# Fitting an antibody to a helical patch on a DUF6794 protein

A surface that mixes greasy, polar and charged side chains poses a chemical problem: a binder must cover the hydrophobic parts without stranding polar groups away from water. The target here, a DUF6794 domain-containing protein from Paenibacillus, presents such a surface, built mostly from helices. All structures and binding outcomes below are predicted by computation, not measured at the bench.

Target sequence: MRLRIDSLGGLIDYIIQNELTEKDKEFIVSIKESELIKLHFGLALYIRNNFELTDITKVPNLLKQYYDYKGIEKNSIGELFLHVDDISYDISIIIWERLRQLKA

Starting antibody Fv: VH: QVQLVESGGVVVQPGGSLRLSCAASGFTISKYIMHWVRQAPGKGLEWVSLIMVNPSDIHYSDSVKGRFTISRDNSKNSLYLQMNSLRTEDTALYYCAKSQFDIEFGFWIDAWGQGTLVTVSS VL: QSVLTQPPSASGTPGQRVTISCSGSSADIEVLDINWYQHLPGTAPKLLIYSDNKRHSGVPDRFSGSKSGTSASLAISGLQSEDEADYYCAAYDIKDNIVFGGGTKLTVL

Antibody residues carry the label HC (heavy chain) or LC (light chain), and unlabelled residues belong to the target. Numbering runs sequentially along each chain rather than following an antibody scheme. Each trial makes one or more swaps in the baseline, the best design so far.

## Trial 1

LC D96E lengthens an acid in the CDR-L3 loop that hydrogen-bonds to His40, forms a salt bridge with Arg48 and sits near the like-charged Asp85. Predicted affinity is about the same, so the baseline stays. Glutamate loses the His40 bond but keeps both charged neighbours, suggesting that exact length matters little here.

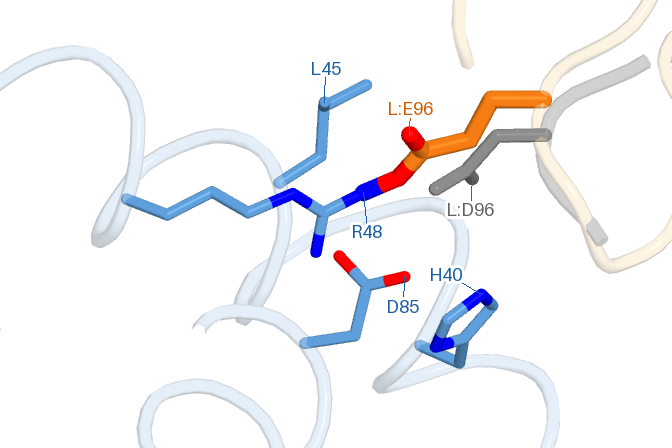
LC D96E beside His40, Arg48 and Asp85, with the old side chain gray, the new one orange and target residues blue. Each close-up shows one of several predicted models, with close polar atoms joined by dashes; the text goes by what most predictions agree on, which may be fewer bonds.

## Trial 2

HC D57M replaces a CDR-H2 acid paired with Arg48, and HC F101Y adds a hydroxyl to a CDR-H3 ring lying against Gly42, Leu45 and Tyr46. The pair ranks worse and is dropped.

Methionine rests on Val84, while tyrosine bonds to Asn50 and leaves Gly42. Elsewhere, HC Val53 loses its backbone bond to Asn49, and HC Ile103 leaves Phe27. These losses may outweigh the gains, though neither swap can be blamed alone.

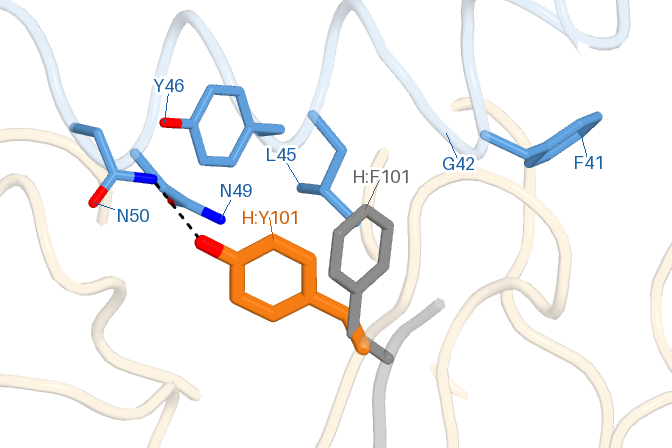
HC F101Y with Gly42, Leu45, Tyr46 and Asn50.

## Trial 3

HC V53K changes a CDR-H2 valine that touches Asn49 and bonds to it through its backbone. LC L32M changes a CDR-L1 leucine resting on Phe41. By the model, this design is more likely to bind, and it becomes the baseline.

Lysine keeps the backbone bond, methionine has no stable partner in this pose, and LC Ile94 slips off Phe41. These contacts do not explain the gain.

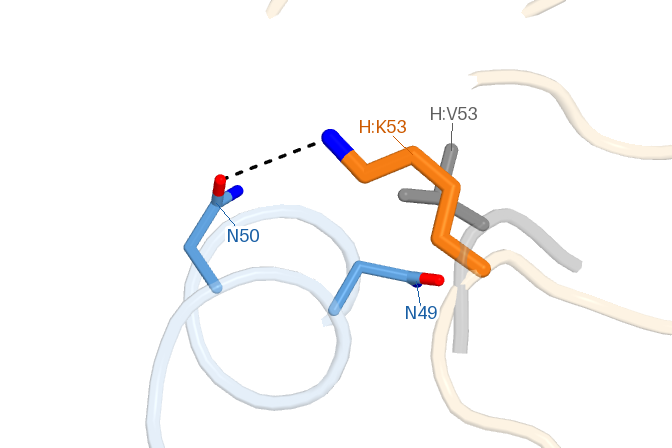
HC V53K next to Asn49 and Asn50.

## Trial 4

HC D57G and LC D96R remove acids paired with Arg48. HC I103L reshapes a CDR-H3 side chain now on Leu43 and Tyr46, and LC D93Q alters one that grazes Phe41. Predicted affinity is lower, and the baseline stands.

Leucine keeps the old contacts and adds Asp24, but the other new residues make no lasting contact. Despite some gains elsewhere in CDR-L3, stripping Arg48 of these acidic partners is a plausible cost, as is a lost salt bridge between HC Glu104 and Lys23.

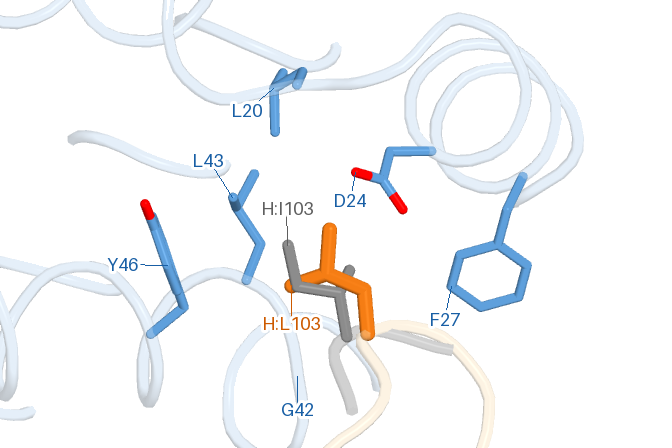
HC I103L among Asp24, Leu43 and Tyr46.

## Trial 5

HC G106Y puts a large ring on a CDR-H3 glycine that only brushes Phe41. The variant ranks worse and is set aside. Tyrosine does settle against Phe41 and Gly42, so extra contact alone is not enough. The loop may need glycine's small size or backbone freedom.

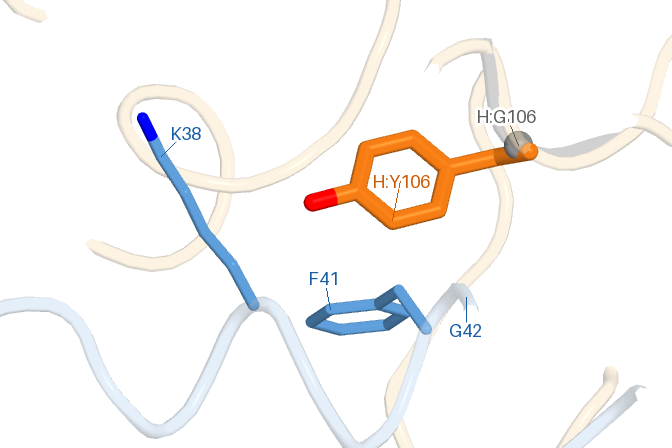
HC G106Y near Lys38, Phe41 and Gly42.

## Trial 6

HC D57S removes an acid paired with Arg48, while HC F105R replaces a CDR-H3 ring that skims Lys23. The model finds binding less likely, so neither is kept.

Serine has no steady partner, and arginine brings positive charge close to Lys23, which loses its salt bridge with HC Glu104. Repulsion is a reasonable suspect, although that swap is not tested alone.

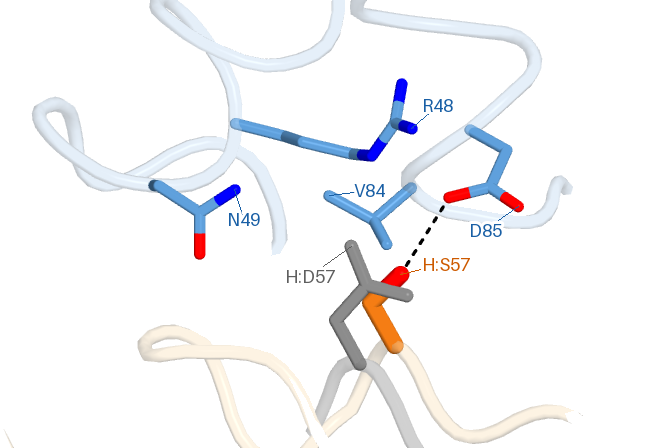
HC D57S with Arg48, Val84 and Asp85.

## Trial 7

HC D57I makes the same Arg48 partner hydrophobic, and HC I103D puts an acid where isoleucine meets Leu43 and Tyr46. The design ranks far worse and is discarded. It cannot be placed reliably on the target, so its contacts are unknown. Pressing a charge against hydrophobic side chains is one likely penalty.

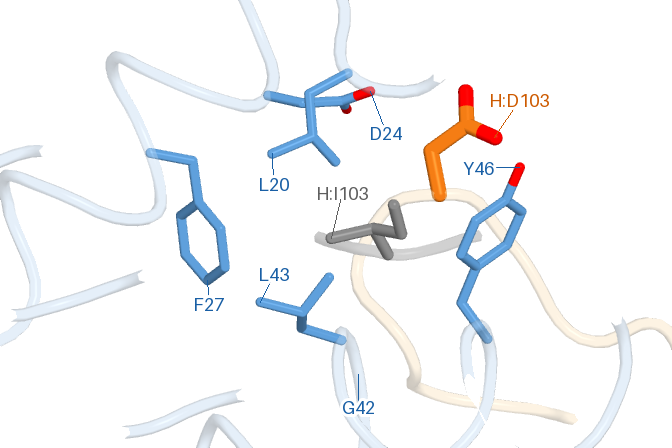
HC I103D near Leu43 and Tyr46, with the variant laid onto the earlier design's pose.

## Trial 8

HC D57Q, on its own, exchanges the acid paired with Arg48 for a longer, neutral amide. Predicted affinity is higher, and the swap joins the baseline.

Glutamine lies against Val84. HC Ile33 now reaches Asn49, and HC Asn54 hydrogen-bonds to the backbones of Asn49 and Phe51, suggesting that CDR-H2 seats better. This salt bridge is therefore dispensable, and its loss alone cannot explain the earlier setbacks, which all involve other swaps too.

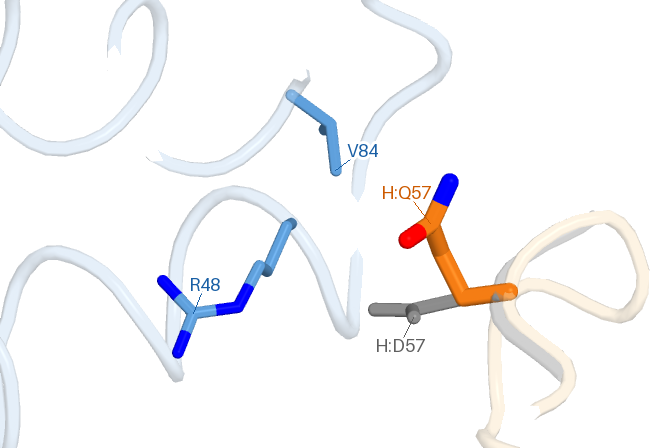
HC D57Q beside Arg48 and Val84, with the old binder laid onto the new pose.

## Trial 9

HC N54S shortens the asparagine bonded to the target's backbone, and HC E104Y replaces an acid that pairs with Lys23 and touches Phe27. LC I94R puts a charge where isoleucine meets His40 and Phe41, while LC D96Q neutralizes a partner of Arg48.

Binding is far less likely, by the model, and the baseline holds. No trustworthy pose emerges. Disturbing several polar anchors at once may be responsible, but their shares cannot be separated.

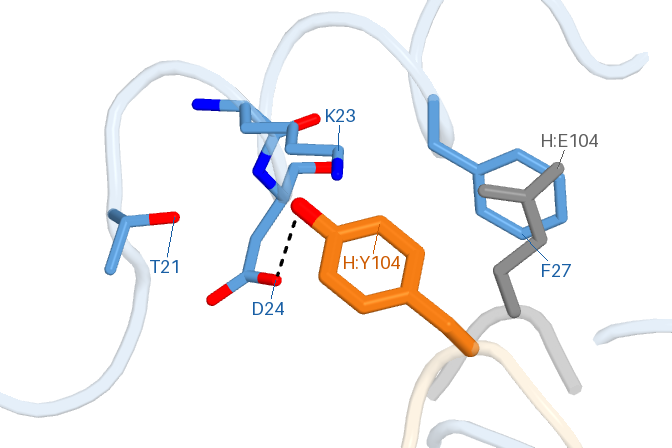
HC E104Y with Lys23, Asp24 and Phe27.

## Trial 10

LC I94L moves the branch point of the side chain lying on His40 and Phe41. The ranking hardly changes, so isoleucine stays. Leucine covers the same residues, and LC Tyr92 gains contact with Leu45. The spot seems to accept either hydrophobic shape.

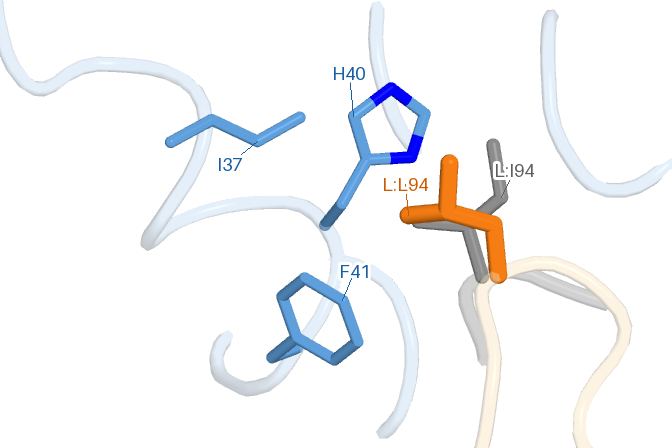
LC I94L near Ile37, His40 and Phe41.

## Trial 11

HC I33F enlarges a CDR-H1 residue touching Asn49, and HC S56R replaces a CDR-H2 serine bonded to Glu52. HC F101L removes the ring over Gly42, Leu45 and Tyr46, while HC I103L reshapes a side chain now nestled among Asp24, Ile28, Leu43 and Tyr46.

Predicted affinity is far lower, and all four are dropped. Without a dependable pose, the cause stays open, though changing shapes in every heavy-chain CDR could spoil a close fit.

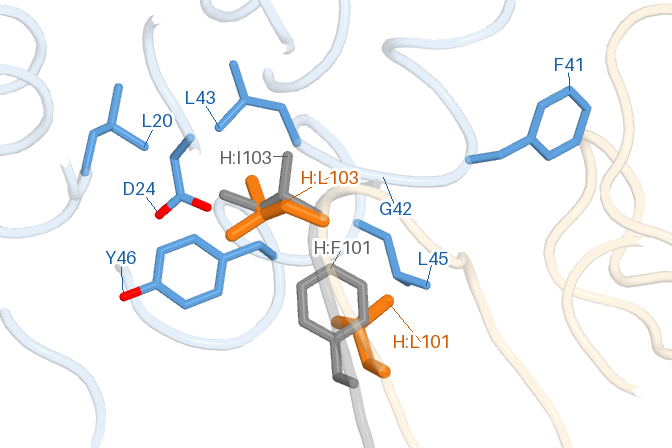
HC I103L and HC F101L with Asp24, Gly42, Leu43, Leu45 and Tyr46.

## Trial 12

HC K53H replaces a lysine that now bonds to Asn50 as well as Asn49, and HC S56H replaces the serine bonded to Glu52. This design ranks far worse and is not kept.

HC His53 still touches Asn49 but makes neither bond, and HC His56 finds no regular partner. HC Asn54 also loses its bonds to Asn49 and Phe51. One or both rings probably disrupt the hydrogen-bond network of CDR-H2.

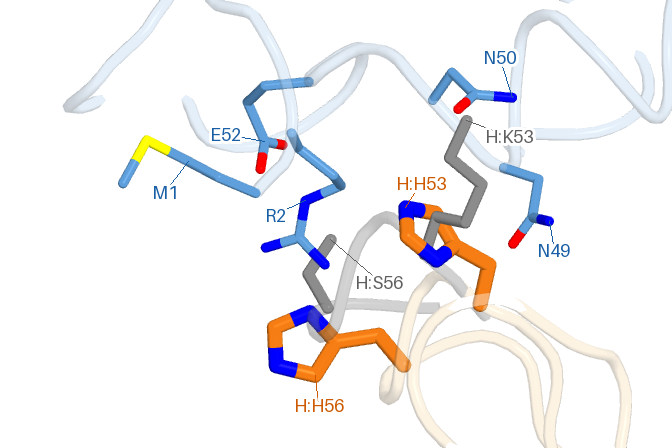
HC K53H and HC S56H beside Asn49, Asn50 and Glu52.

## Trial 13

HC K53E reverses the charge beside Asn49 and Asn50, and HC F101D turns the ring over Gly42, Leu45 and Tyr46 into an acid. LC Y92F removes the hydroxyl from a tyrosine bonded to the Phe41 backbone, and LC I94F enlarges the residue on His40 and Phe41. The model rates binding far less likely, leaving the baseline unchanged.

HC Glu53 holds Asn49 but not Asn50, and HC Asp101 scarcely reaches the target. LC Phe92 trades Phe41 for Leu45, while LC Phe94 adds Ile37 and a backbone bond to His40. Lost aromatic cover and the missing bonds to Asn50 and Phe41 plausibly outweigh those additions.

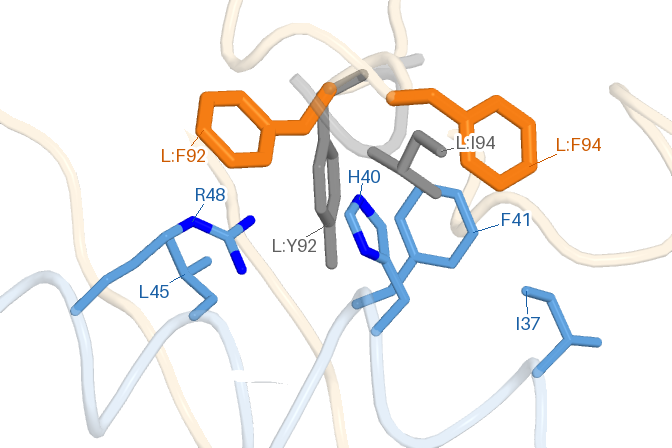
LC I94F and LC Y92F with Ile37, His40, Phe41 and Leu45.

## Trial 14

LC I94N makes the residue on His40 and Phe41 polar, and LC D96Q neutralizes the acid paired with Arg48. Predicted affinity is much lower, so both are discarded.

Asparagine retains those neighbours, while glutamine bonds to Asp85 instead of Arg48. LC Tyr92 switches its hydrogen bond from Phe41 to Arg48. The new bonds apparently fail to repay the lost salt bridge, the reduced hydrophobic cover, or both.

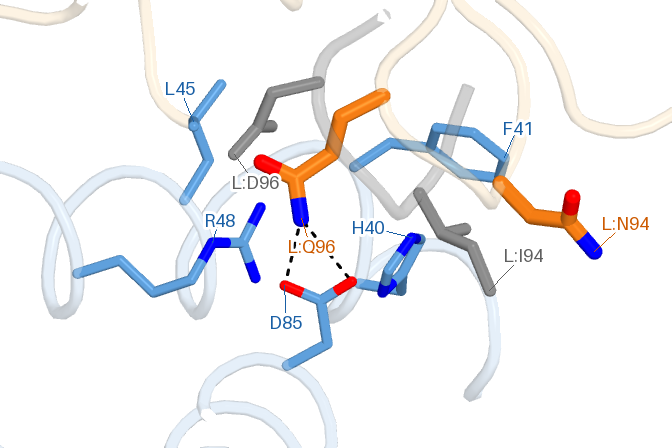
LC I94N and LC D96Q among His40, Phe41, Arg48 and Asp85.

## Trial 15

LC I94T puts a smaller, more polar residue at the His40 and Phe41 contact, and LC D96I makes the Arg48 partner hydrophobic. The result ranks worse, and the baseline remains.

Threonine keeps the old contacts, while the new isoleucine leans on Leu45. Every variant lacking an acid at LC position 96 has fallen behind, which suggests its salt bridge is useful, although the charge is never removed in isolation.

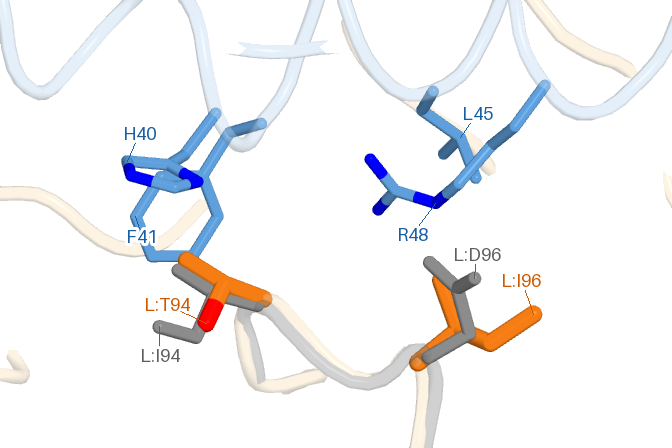
LC I94T and LC D96I with His40, Phe41, Leu45 and Arg48.

## Trial 16

HC M52L changes a CDR-H2 residue lying on Leu45, Arg48 and Asn49, and LC V31Y enlarges a CDR-L1 residue on Ile37 and Phe41. LC D33N neutralizes an acid that grazes Phe41, and LC N97R alters a position with no consistent target contact. Together they rank better and are carried forward.

Leucine keeps methionine's partners, while tyrosine spreads across Glu35, Ile37 and Lys38. LC Asn33 and LC Arg97 gain no contacts, but LC Tyr92 picks up Leu45. The wider reach of LC Tyr31 may help, though the credit belongs to the group.

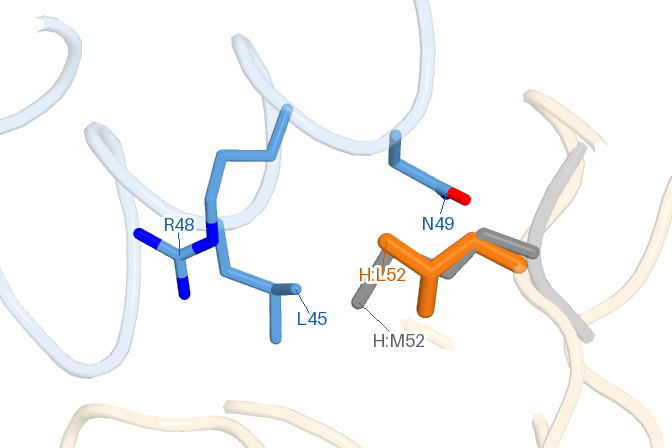
HC M52L against Leu45, Arg48 and Asn49.

## The resulting design

The best design overall carries HC M52L, V53K and D57Q with LC V31Y, L32M, D33N and N97R. It ranks far better than the start, and its interface is predicted with confidence.

Final sequence: VH: QVQLVESGGVVVQPGGSLRLSCAASGFTISKYIMHWVRQAPGKGLEWVSLILKNPSQIHYSDSVKGRFTISRDNSKNSLYLQMNSLRTEDTALYYCAKSQFDIEFGFWIDAWGQGTLVTVSS VL: QSVLTQPPSASGTPGQRVTISCSGSSADIEYMNINWYQHLPGTAPKLLIYSDNKRHSGVPDRFSGSKSGTSASLAISGLQSEDEADYYCAAYDIKDRIVFGGGTKLTVL

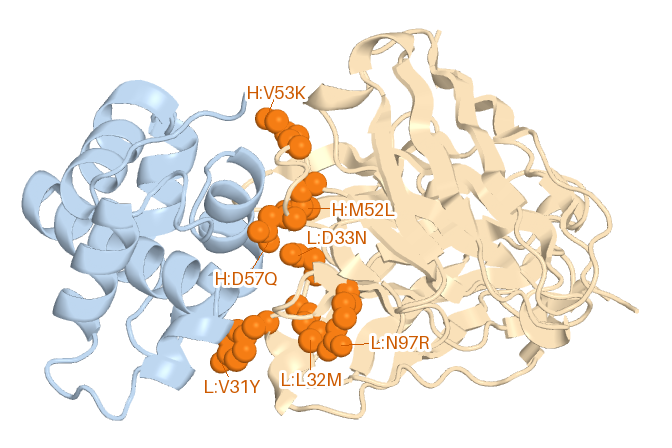
The whole final complex, with the target pale blue, the binder pale orange and side chains that differ from the start as orange spheres.

## What this target wants

The predictions favor hydrophobic cover across the helices. HC Phe101 lies over Gly42, Leu45 and Tyr46, HC Ile103 fits against Ile28 and Leu43, and HC Leu52 and HC Phe107 meet Leu45. Phe41 is covered by LC Tyr92, LC Ile94 and, in the final pose, LC Met32. Leucine serves about equally at LC position 94, and there is room for tyrosine at LC position 31.

Around this core, the predictions favor matched polar partners. HC Lys53, HC Asn54 and HC Ser56 hydrogen-bond along the stretch from Asn49 to Glu52. Acids at HC positions 102 and 104 pair with Lys23, and an acid at LC position 96 pairs with Arg48. At HC position 57, however, neutral glutamine ranks above aspartate.

The clearest thing to avoid is tyrosine in place of HC Gly106, which lowers predicted affinity by itself. Combined swaps also argue, less directly, against acids at HC positions 101 and 103, positive charge beside Lys23, histidines at HC positions 53 and 56, and giving up the acid at LC position 96 along with the hydrophobic side chain at LC position 94.